# Designing a nanobody against a DUF6881 domain: an acidic loop beside a greasy pocket

The target is a DUF6881 domain-containing protein from Undibacterium, and the binder is a nanobody. The site poses a mixed chemical problem. Tryptophan, isoleucine and phenylalanine side chains form a hydrophobic patch, while the neighbouring loops are rich in glutamate and aspartate, with a few lysines among them. A binder has to bury grease in one place and satisfy charge and exposed backbone in another. Everything below, structures and verdicts alike, was computed; none of it was measured.

Target sequence: MKSKFVDQKLVRNMRYFQVDWLQENDEYPITIFAEIDDEGWEIRKIEVFRDRHKGFAENFEDEGETMLGEKPWPEIEVIVSDDQFKARELSSAEFESEWLKRFENS

Starting nanobody: QVQLQESGGGLVQAGSSLRLACAATGSYPRRADFGWYRQAPGKQRGMVAIIYIGGSTDYADSVKGRFTISRDNAKNTVYLQMNSLKPEDTATYYCHAEYGTLGTVLGFGDEYWGQGTQVTVSS

Co-folded model of the target and the binder:
């Protein structure tokens, strides 16, 4: 009997992060909420700015203020090795709560 | 996908001016740093000018006071005004963009390069 092949691209282990960026330039976000796949690619992203407006993206074709990256994230440990960043892993429910609020100014 | 296309290069006499343009097509990364780089034959590609998302600029020492970078987000275009051109400015000029909030800081930002436009300055 042939082994049943499961296409790994159809089964993903998503991880979710809140990254706080400790910096003084108002042109960059202060918080990033990200949904990341098991290869490190951004799937959905919310950027929160100091004036509380938000940018968000869920498609590579999005032309707004915020866009999905075209390179994968490094491991989260690399990101937080820079003292400018603090990160926390979120549950999917925590991320979805932030995603539902993406149109609101915080 | 961001695609960059340069224009405005050519052959000019020393002391002349040229204005290079870099049009972004596809997605325009409004929150990107844009720059101009140049490479002469046998040399490494070097930075000429950068315009950061907030509007601040940096220039190579060799072009300070002669070149001005600017951007027009309404036209999705970045410009390099080159005045008082010298033979040593002869090079292929490339438009560059870098996008990615974390990536920009941590070195994994998305980079986009144009095909280049030739500038030749005769004495």
């Amino acid at each position: 009997m042939k082994s049943k092949f499961v296409d790994q691209k159809l089964v993903r282990n998503m991880r979710y992060f809140q990254v706080d960026w400790l910096q003084e330039n108002d042109e960059y976000p202060i918080t990033i909420f990200a949904e990341i796949d098991d290869e490190g690619w951004e799937i959905r992203k919310i950027e929160v700015f100091r004036d509380r407006h938000k940018g968000f993206a869920e498609n590579f074709e999005d032309e707004g203020e915020t866009m999905l990256g075209e390179k994968p994230w490094p491991e989260i440990e690399v990101i937080v090795s820079d003292d400018q960043f603090k990160a926390r892993e979120l549950s999917s429910a925590e991320f979805e709560s932030e995603w539902l609020k993406r149109f609101e100014n915080s | 996908q961001v695609q960059l296309q340069e224009s405005g290069g050519g052959l000019v006499q020393a002391g002349s001016s040229l204005r290079l343009a870099c049009a972004a097509t596809g997605s325009y990364p409004r929150r990107a740093d844009f720059g101009w780089y140049r490479q002469a034959p046998g040399k490494q590609r070097g930075m000429v000018a950068i315009i950061y998302i907030g509007g601040s600029t940096d220039y190579a020492d060799s072009v300070k006071g002669r070149f001005t970078i600017s951007r027009d987000n309404a036209k999705n275009t970045v410009y390099l005004q080159m005045n008082s051109l010298k033979p040593e400015d002869t090079a292929t000029y490339y438009c560059h963009a870098e996008y990615g909030t974390l990536g920009t800081v941590l070195g994994f930002g998305d980079e986009y390069w144009g095909q280049g436009t030739q500038v030749t300055v005769s004495s």

Numbering runs sequentially along each chain. In the starting model, the long CDR3 did most of the work. Binder L102, V105 and L106 sat on the hydrophobic patch, around target W21, W73, I79 and F85, while D110 and Y112 met the loop around target E70. From CDR1, binder R31 paired with target E65. Each mutant was compared with the baseline, meaning the best design so far.

## 1. S27Y

Binder S27, in CDR1, lay lightly against target F60, E61, D62, E63 and M67. The substitution exchanged this small polar residue for a large aromatic one. The S27Y variant was scored, and the predicted effect was detrimental, so the baseline stood. The model gave no reliable placement for the mutant. Tyrosine's extra bulk was probably hard to fit so close to the loop.

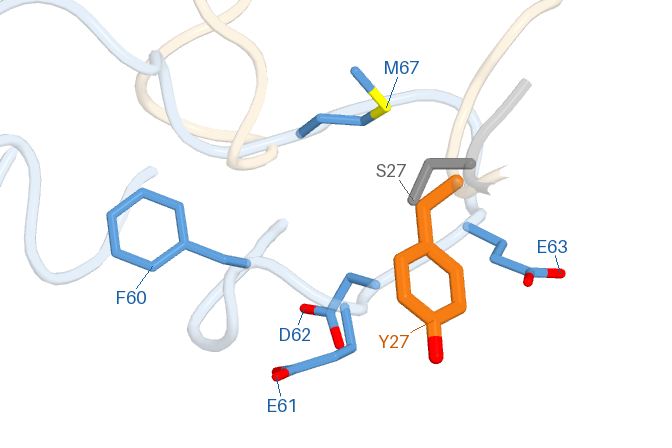
Close-up of S27Y laid onto the baseline's pose, with the old side chain gray, the new one orange and target residues F60, E61, D62, E63 and M67 blue. Only one of the repeated predictions is pictured each time, with dashes for its possible hydrogen bonds; the text counts only contacts that most of the models share.

## 2. I53M + D110W

Binder I53, in CDR2, packed on target E27 and Y28. Binder D110, in CDR3, packed on target G69 and E70, and its side chain hydrogen-bonded to the backbone of E70 and K71. Computed against the baseline, the pair was negative for predicted binding and was not kept. The new contacts could not be modelled with confidence. Tryptophan cannot replace aspartate's charged carboxylate, a likely cost, though the two substitutions were not separated.

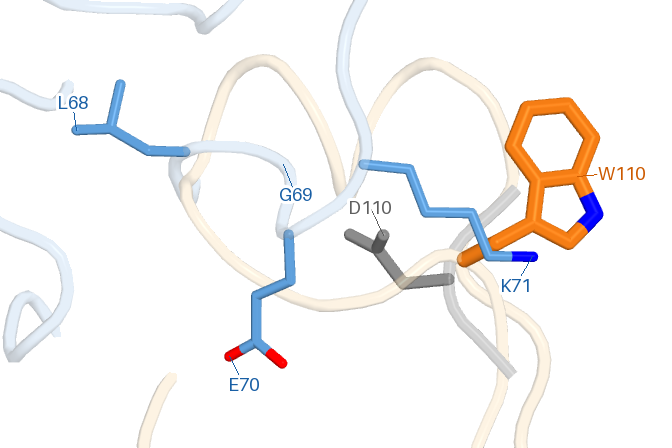
Close-up of D110W laid onto the baseline's pose, with target residues L68, G69, E70 and K71.

## 3. G109K + E111T

Both residues sit late in CDR3, near target K71. The backbone of binder G109 hydrogen-bonded to K71, and binder E111 made only slight contact with it. The modelled interaction between the target and this mutant suffered, and the baseline was retained. No dependable pose emerged. A long side chain where glycine had none may have disturbed the backbone contact, but E111T could also have contributed.

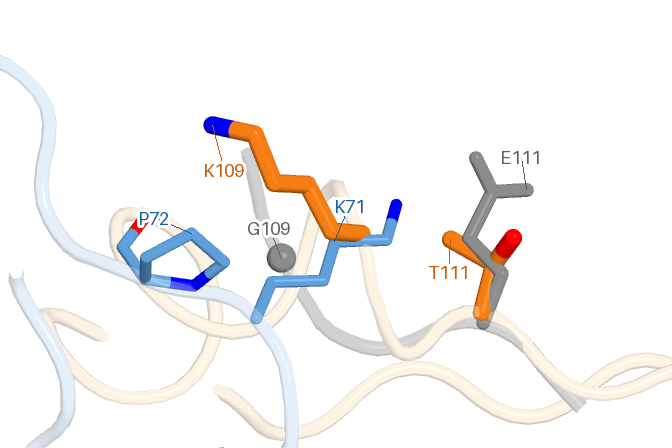
Close-up of G109K and E111T laid onto the baseline's pose, with target residues K71 and P72.

## 4. G109A + Y112D

Here G109, with its backbone hydrogen bond to target K71, became alanine. Binder Y112, which packed on target E70 and hydrogen-bonded to it, became aspartate. Introduced into the baseline, the pair produced a predicted loss in binding and was dropped. The mutant's contacts remained unresolved. Aspartate would bring negative charge towards the negative E70 and remove an aromatic ring, which plausibly hurt; the share due to G109A is unknown.

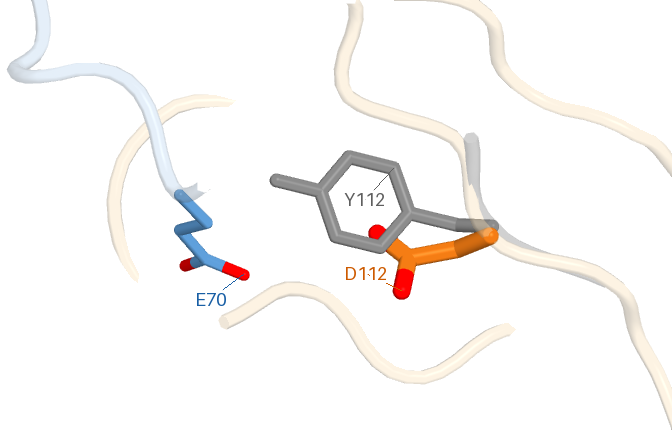
Close-up of Y112D laid onto the baseline's pose, with target residue E70.

## 5. Y99G + D110L

Binder Y99, in CDR3, packed on target M67, and its side chain hydrogen-bonded to that residue's backbone. D110 held the contacts with target G69, E70 and K71 described earlier. Scoring placed the double mutant below the baseline in predicted binding, so neither substitution was carried forward. Its interface was not confidently modelled. Glycine and leucine both lack the polar groups they replaced, so lost hydrogen bonds are a reasonable inference, without a way to divide the blame.

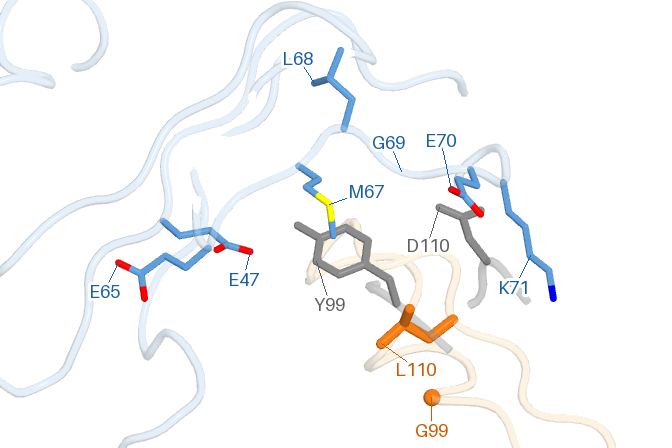
Close-up of Y99G and D110L, with target residues E47, E65, M67, L68, G69, E70 and K71.

## 6. I53P

This substitution returned to CDR2 alone, where binder I53 packed on target E27 and Y28. For I53P, the computed consequence was that binding held; the baseline was left as it was. Proline still packed on target Y28 but no longer on E27, while binder D33 gained a hydrogen bond to Y28. Keeping a nonpolar surface against the tyrosine may be enough at this position.

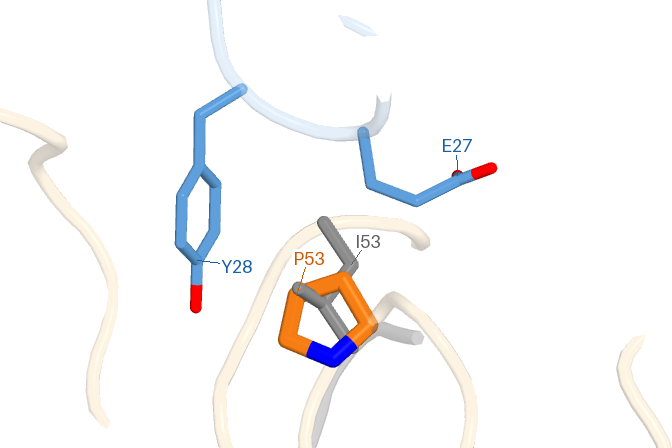
Close-up of I53P, with target residues E27 and Y28.

## 7. L102T + F108M

Binder L102 packed on target I32, W73 and F85, in the hydrophobic patch. Binder F108, further along CDR3, packed on target W73 and P74. The mutant was scored, and the prediction was detrimental, leaving the baseline in place. The model settled on no clear set of new contacts. Threonine is smaller and more polar than leucine, so weaker hydrophobic burial is a likely factor, although the loss of F108's aromatic ring could matter as well.

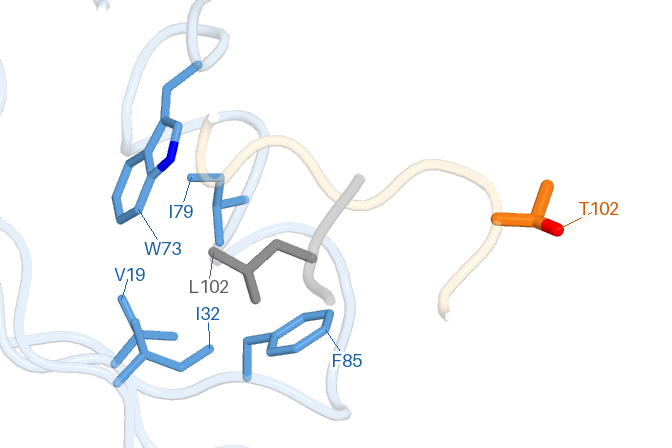
Close-up of L102T laid onto the baseline's pose, with target residues V19, I32, W73, I79 and F85.

## 8. P29F + L102I

Binder P29, in CDR1, only grazed target M67, while L102 held its place against target I32, W73 and F85. Computed against the baseline, the pair was positive for predicted binding and became the new baseline. F29 found no lasting contact with the target. I102 packed on target W21, W73 and F85. Elsewhere, binder D33 gained a hydrogen bond to target Y28, and Y99 gained them to the E47 side chain and the E65 backbone. Binder R31 lost its salt bridge with target E65, and T101 lost its packing on W21 and P29. Isoleucine kept the patch contact nonpolar, but the gain cannot be assigned to either substitution.

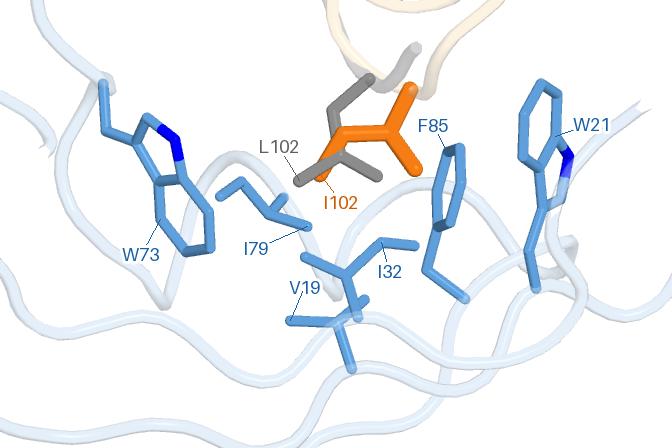
Close-up of L102I, with target residues V19, W21, I32, W73, I79 and F85.

## 9. Y28S + D33N + G100V

Binder Y28, in CDR1, packed on target M67. Nearby, binder D33 hydrogen-bonded to target Y28, and binder G100, in CDR3, lightly touched target Y28 and P29. The modelled interaction between the target and the triple mutant benefited, and all three substitutions were carried forward. Binder S28 still packed on target M67, N33 kept only a slight contact with target Y28, and V100 now packed on that tyrosine. Binder Y99 lost its hydrogen bond to target E47. The added nonpolar surface of valine may have helped, but the three effects were not isolated.

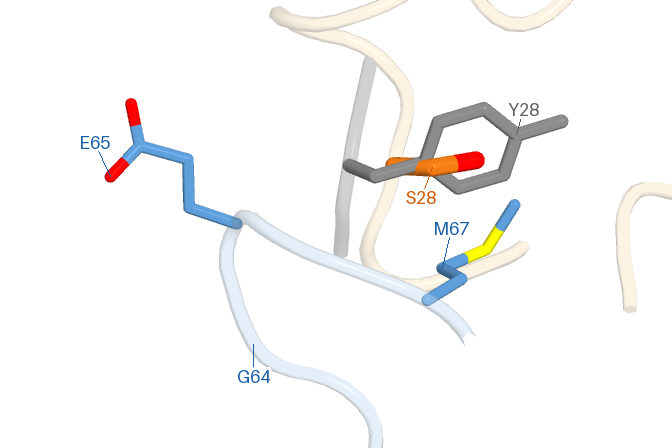
Close-up of Y28S, with target residues G64, E65 and M67.

## 10. T101S

Binder T101, in CDR3, made light contact with target W21 and K45. Serine keeps the hydroxyl but drops a methyl group. Introduced into the baseline, T101S produced a predicted gain in binding and was adopted. Serine touched W21 just as lightly and no longer reached K45. Those contacts do not explain the improvement.

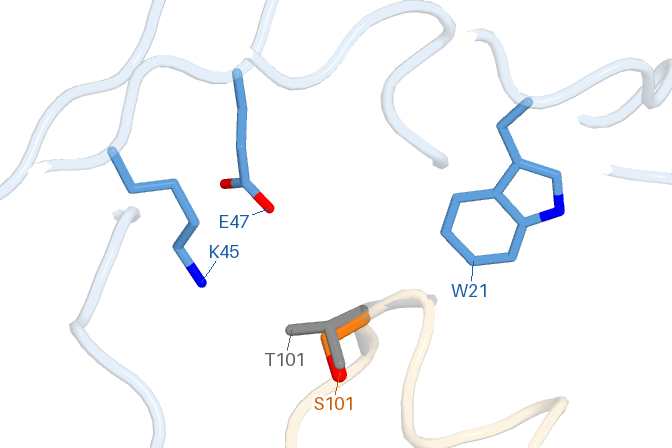
Close-up of T101S, with target residues W21, K45 and E47.

## 11. V105I + L106D + G109D

Binder V105 packed on target W21, Q84 and F85, and its neighbour L106 on I79, D82 and F85. The G109 backbone still hydrogen-bonded to target K71. Scoring placed the triple mutant far below the baseline in predicted binding, and it was discarded. No credible arrangement of the new side chains was obtained. L106D would put a negative charge against nonpolar residues and near the acidic D82, a probable major cost, but the other two substitutions cannot be cleared.

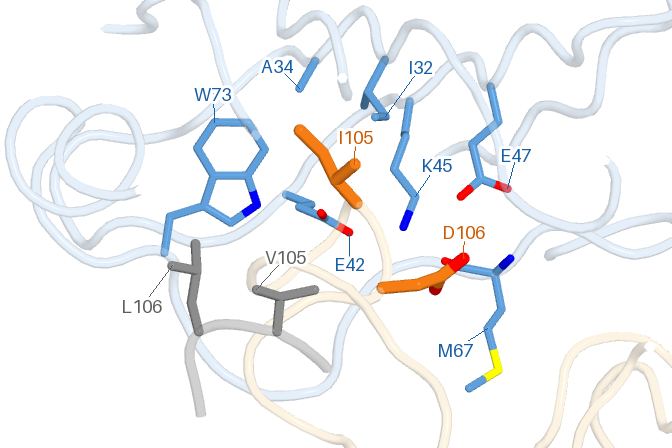
Close-up of V105I and L106D laid onto the baseline's pose, with target residues I32, A34, E42, K45, E47, M67 and W73.

## 12. S101L + G109Y

Binder S101 made its light contact with target W21, and G109 its backbone hydrogen bond to K71. Both small residues were replaced by much larger ones. For this mutant, the computed consequence was that binding worsened sharply, and the baseline was kept. Its contacts could not be assigned with confidence. Added bulk is the common feature and a plausible cause, but this result alone does not say which position was responsible.

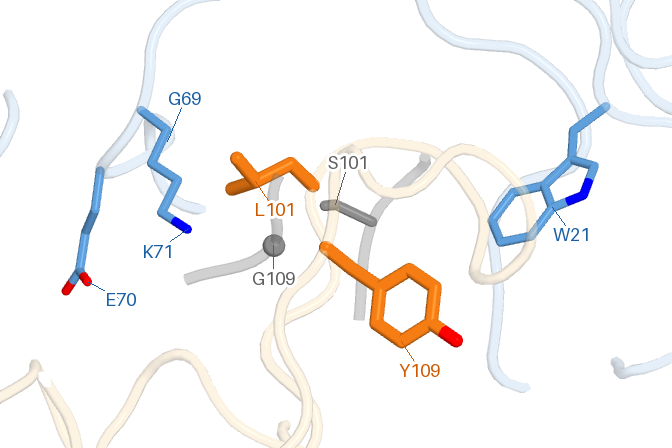
Close-up of S101L and G109Y, with target residues W21, G69, E70 and K71.

## 13. Y52N + G54D

These substitutions moved to CDR2. Binder Y52 had no lasting contact with the target, and G54 only skimmed target E27. The mutant was scored, and the predicted effect was inconsequential, so the baseline did not change. N52 also made no steady contact, while D54 lightly touched target N25 and E27. Binder R30 gained packing on target E65. The marginal role of both original residues fits the flat result.

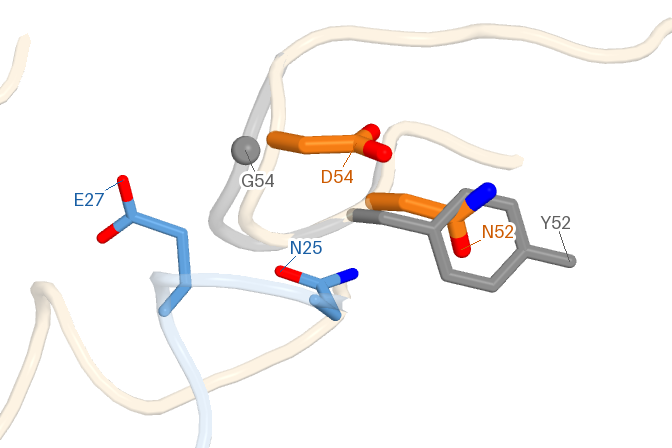
Close-up of Y52N and G54D, with target residues N25 and E27.

## 14. G54D

This mutant tested G54D without its partner, again replacing a glycine that lay lightly against target E27. Computed against the baseline, it was flat for predicted binding and was not carried forward. D54 made slight contact with target N25, and binder R30 again packed on target E65. An edge position with so little contact probably has little influence.

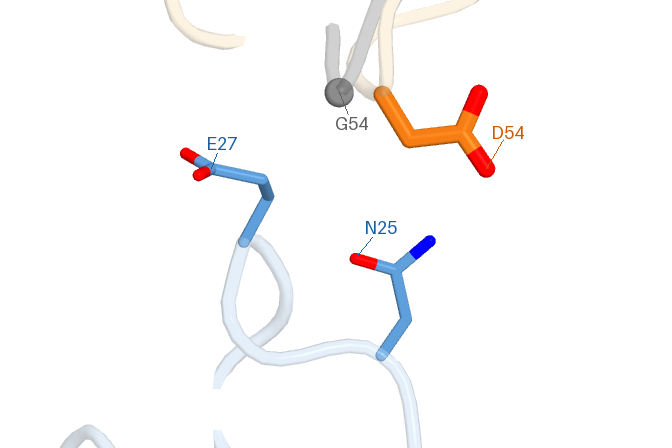
Close-up of G54D, with target residues N25 and E27.

## 15. Y99W + I102Y

Binder Y99 packed on target T66 and M67, and its side chain hydrogen-bonded to the backbone of E65 and M67. Binder I102 packed on target W21, W73, I79 and F85. The modelled interaction between the target and this double mutant suffered badly, and the baseline stood. W99 kept only its packing on M67. Y102 packed on target W21, I32, W73 and F85 and gained hydrogen bonds to E42 and W73. Those additions evidently did not compensate. Tryptophan lacks tyrosine's hydroxyl, so the lost hydrogen bonds are one likely cause, though I102Y may share the blame.

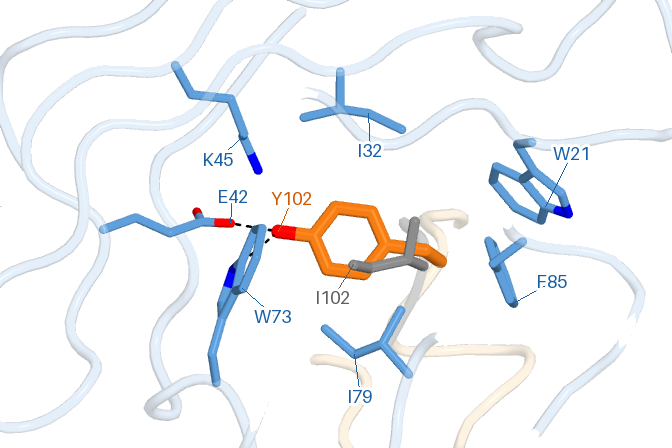
Close-up of I102Y, with target residues W21, I32, E42, K45, W73, I79 and F85.

## 16. A32F + V105P

Binder A32, in CDR1, had no steady contact with the target, whereas V105 packed on target W21, Q84 and F85. Introduced into the baseline, the pair produced a predicted gain in binding and became the new baseline. F32 now packed on target M67, and P105 kept all three of valine's contacts. In exchange, binder R31 and Y99 lost hydrogen bonds to the backbone of target E65, and I102 lost its packing on I79. The new hydrophobic contact at M67 is a plausible source of the gain, but it was not tested apart from V105P.

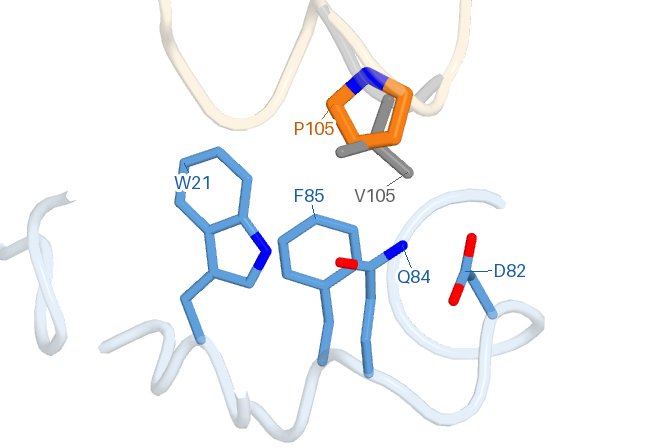
Close-up of V105P, with target residues W21, D82, Q84 and F85.

## 17. S101L

This substitution isolated leucine at position 101, where binder S101 only brushed target W21. Scoring placed the mutant far below the baseline in predicted binding, and the baseline was retained. The model offered no trustworthy contacts for the leucine. Since this one substitution was enough for a large predicted loss, the position probably tolerates neither the added bulk nor the loss of the hydroxyl well.

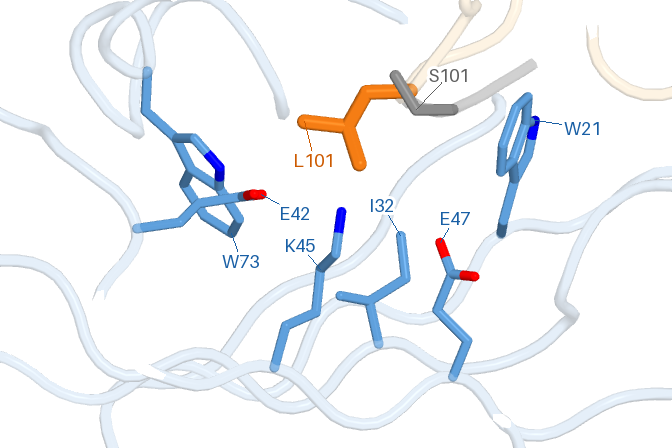
Close-up of S101L, with target residues W21, I32, E42, K45, E47 and W73.

## The final design

The overall best was the mutant from section 16, which combined Y28S, P29F, A32F, D33N, G100V, T101S, L102I and V105P. It was predicted to bind far better than the starting nanobody, and its interface was modelled with confidence.

Final nanobody: QVQLQESGGGLVQAGSSLRLACAATGSSFRRFNFGWYRQAPGKQRGMVAIIYIGGSTDYADSVKGRFTISRDNAKNTVYLQMNSLKPEDTATYYCHAEYVSIGTPLGFGDEYWGQGTQVTVSS

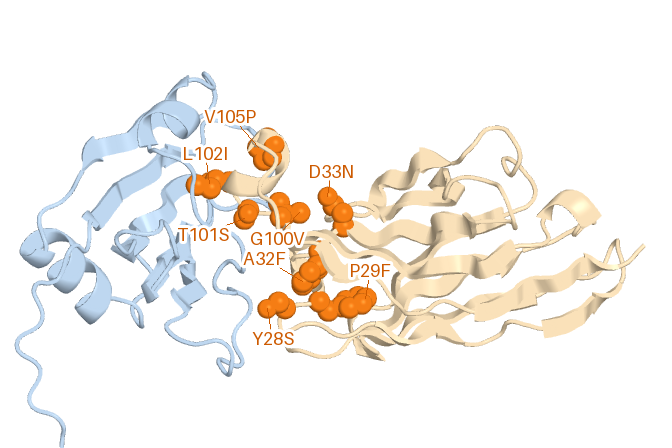
The whole final complex, with the target pale blue, the binder pale orange and the side chains that differ from the start shown as orange spheres.

## What this target wants from a binder

The predictions favor a nonpolar CDR3 core against target W21, I32, W73, I79 and F85. In the final model, I102, P105 and L106 fill that role. Position 102 did well with isoleucine; the mutants carrying threonine or tyrosine there fell back, each with a partner substitution. A charge at 106 looks unwise, though it too was tried only in company. F108 adds an aromatic contact with target W73 and P74.

Around the acidic loop, the predictions favor polar groups that can hydrogen-bond. Y99 reaches target E47 and the M67 backbone, D110 reaches the backbone of E70 and K71, and Y112 reaches E70. Every mutant that altered one of these three lost ground, always with a second substitution present. G109 is best left as glycine: four different replacements all appeared in losing mutants, though never alone.

Position 101 wants a small hydroxyl residue, with serine predicted better than threonine and leucine much worse. In CDR1, S27 is best kept small, R31 pairs with target E47 in the final model, and F32 offers a nonpolar contact for target M67. The CDR2 positions 53 and 54 appear forgiving, since I53P and G54D each left predicted binding about level.

The main things to avoid are bulk at 27 and 101, side chains at 109, and the loss of polar groups facing the acidic loop.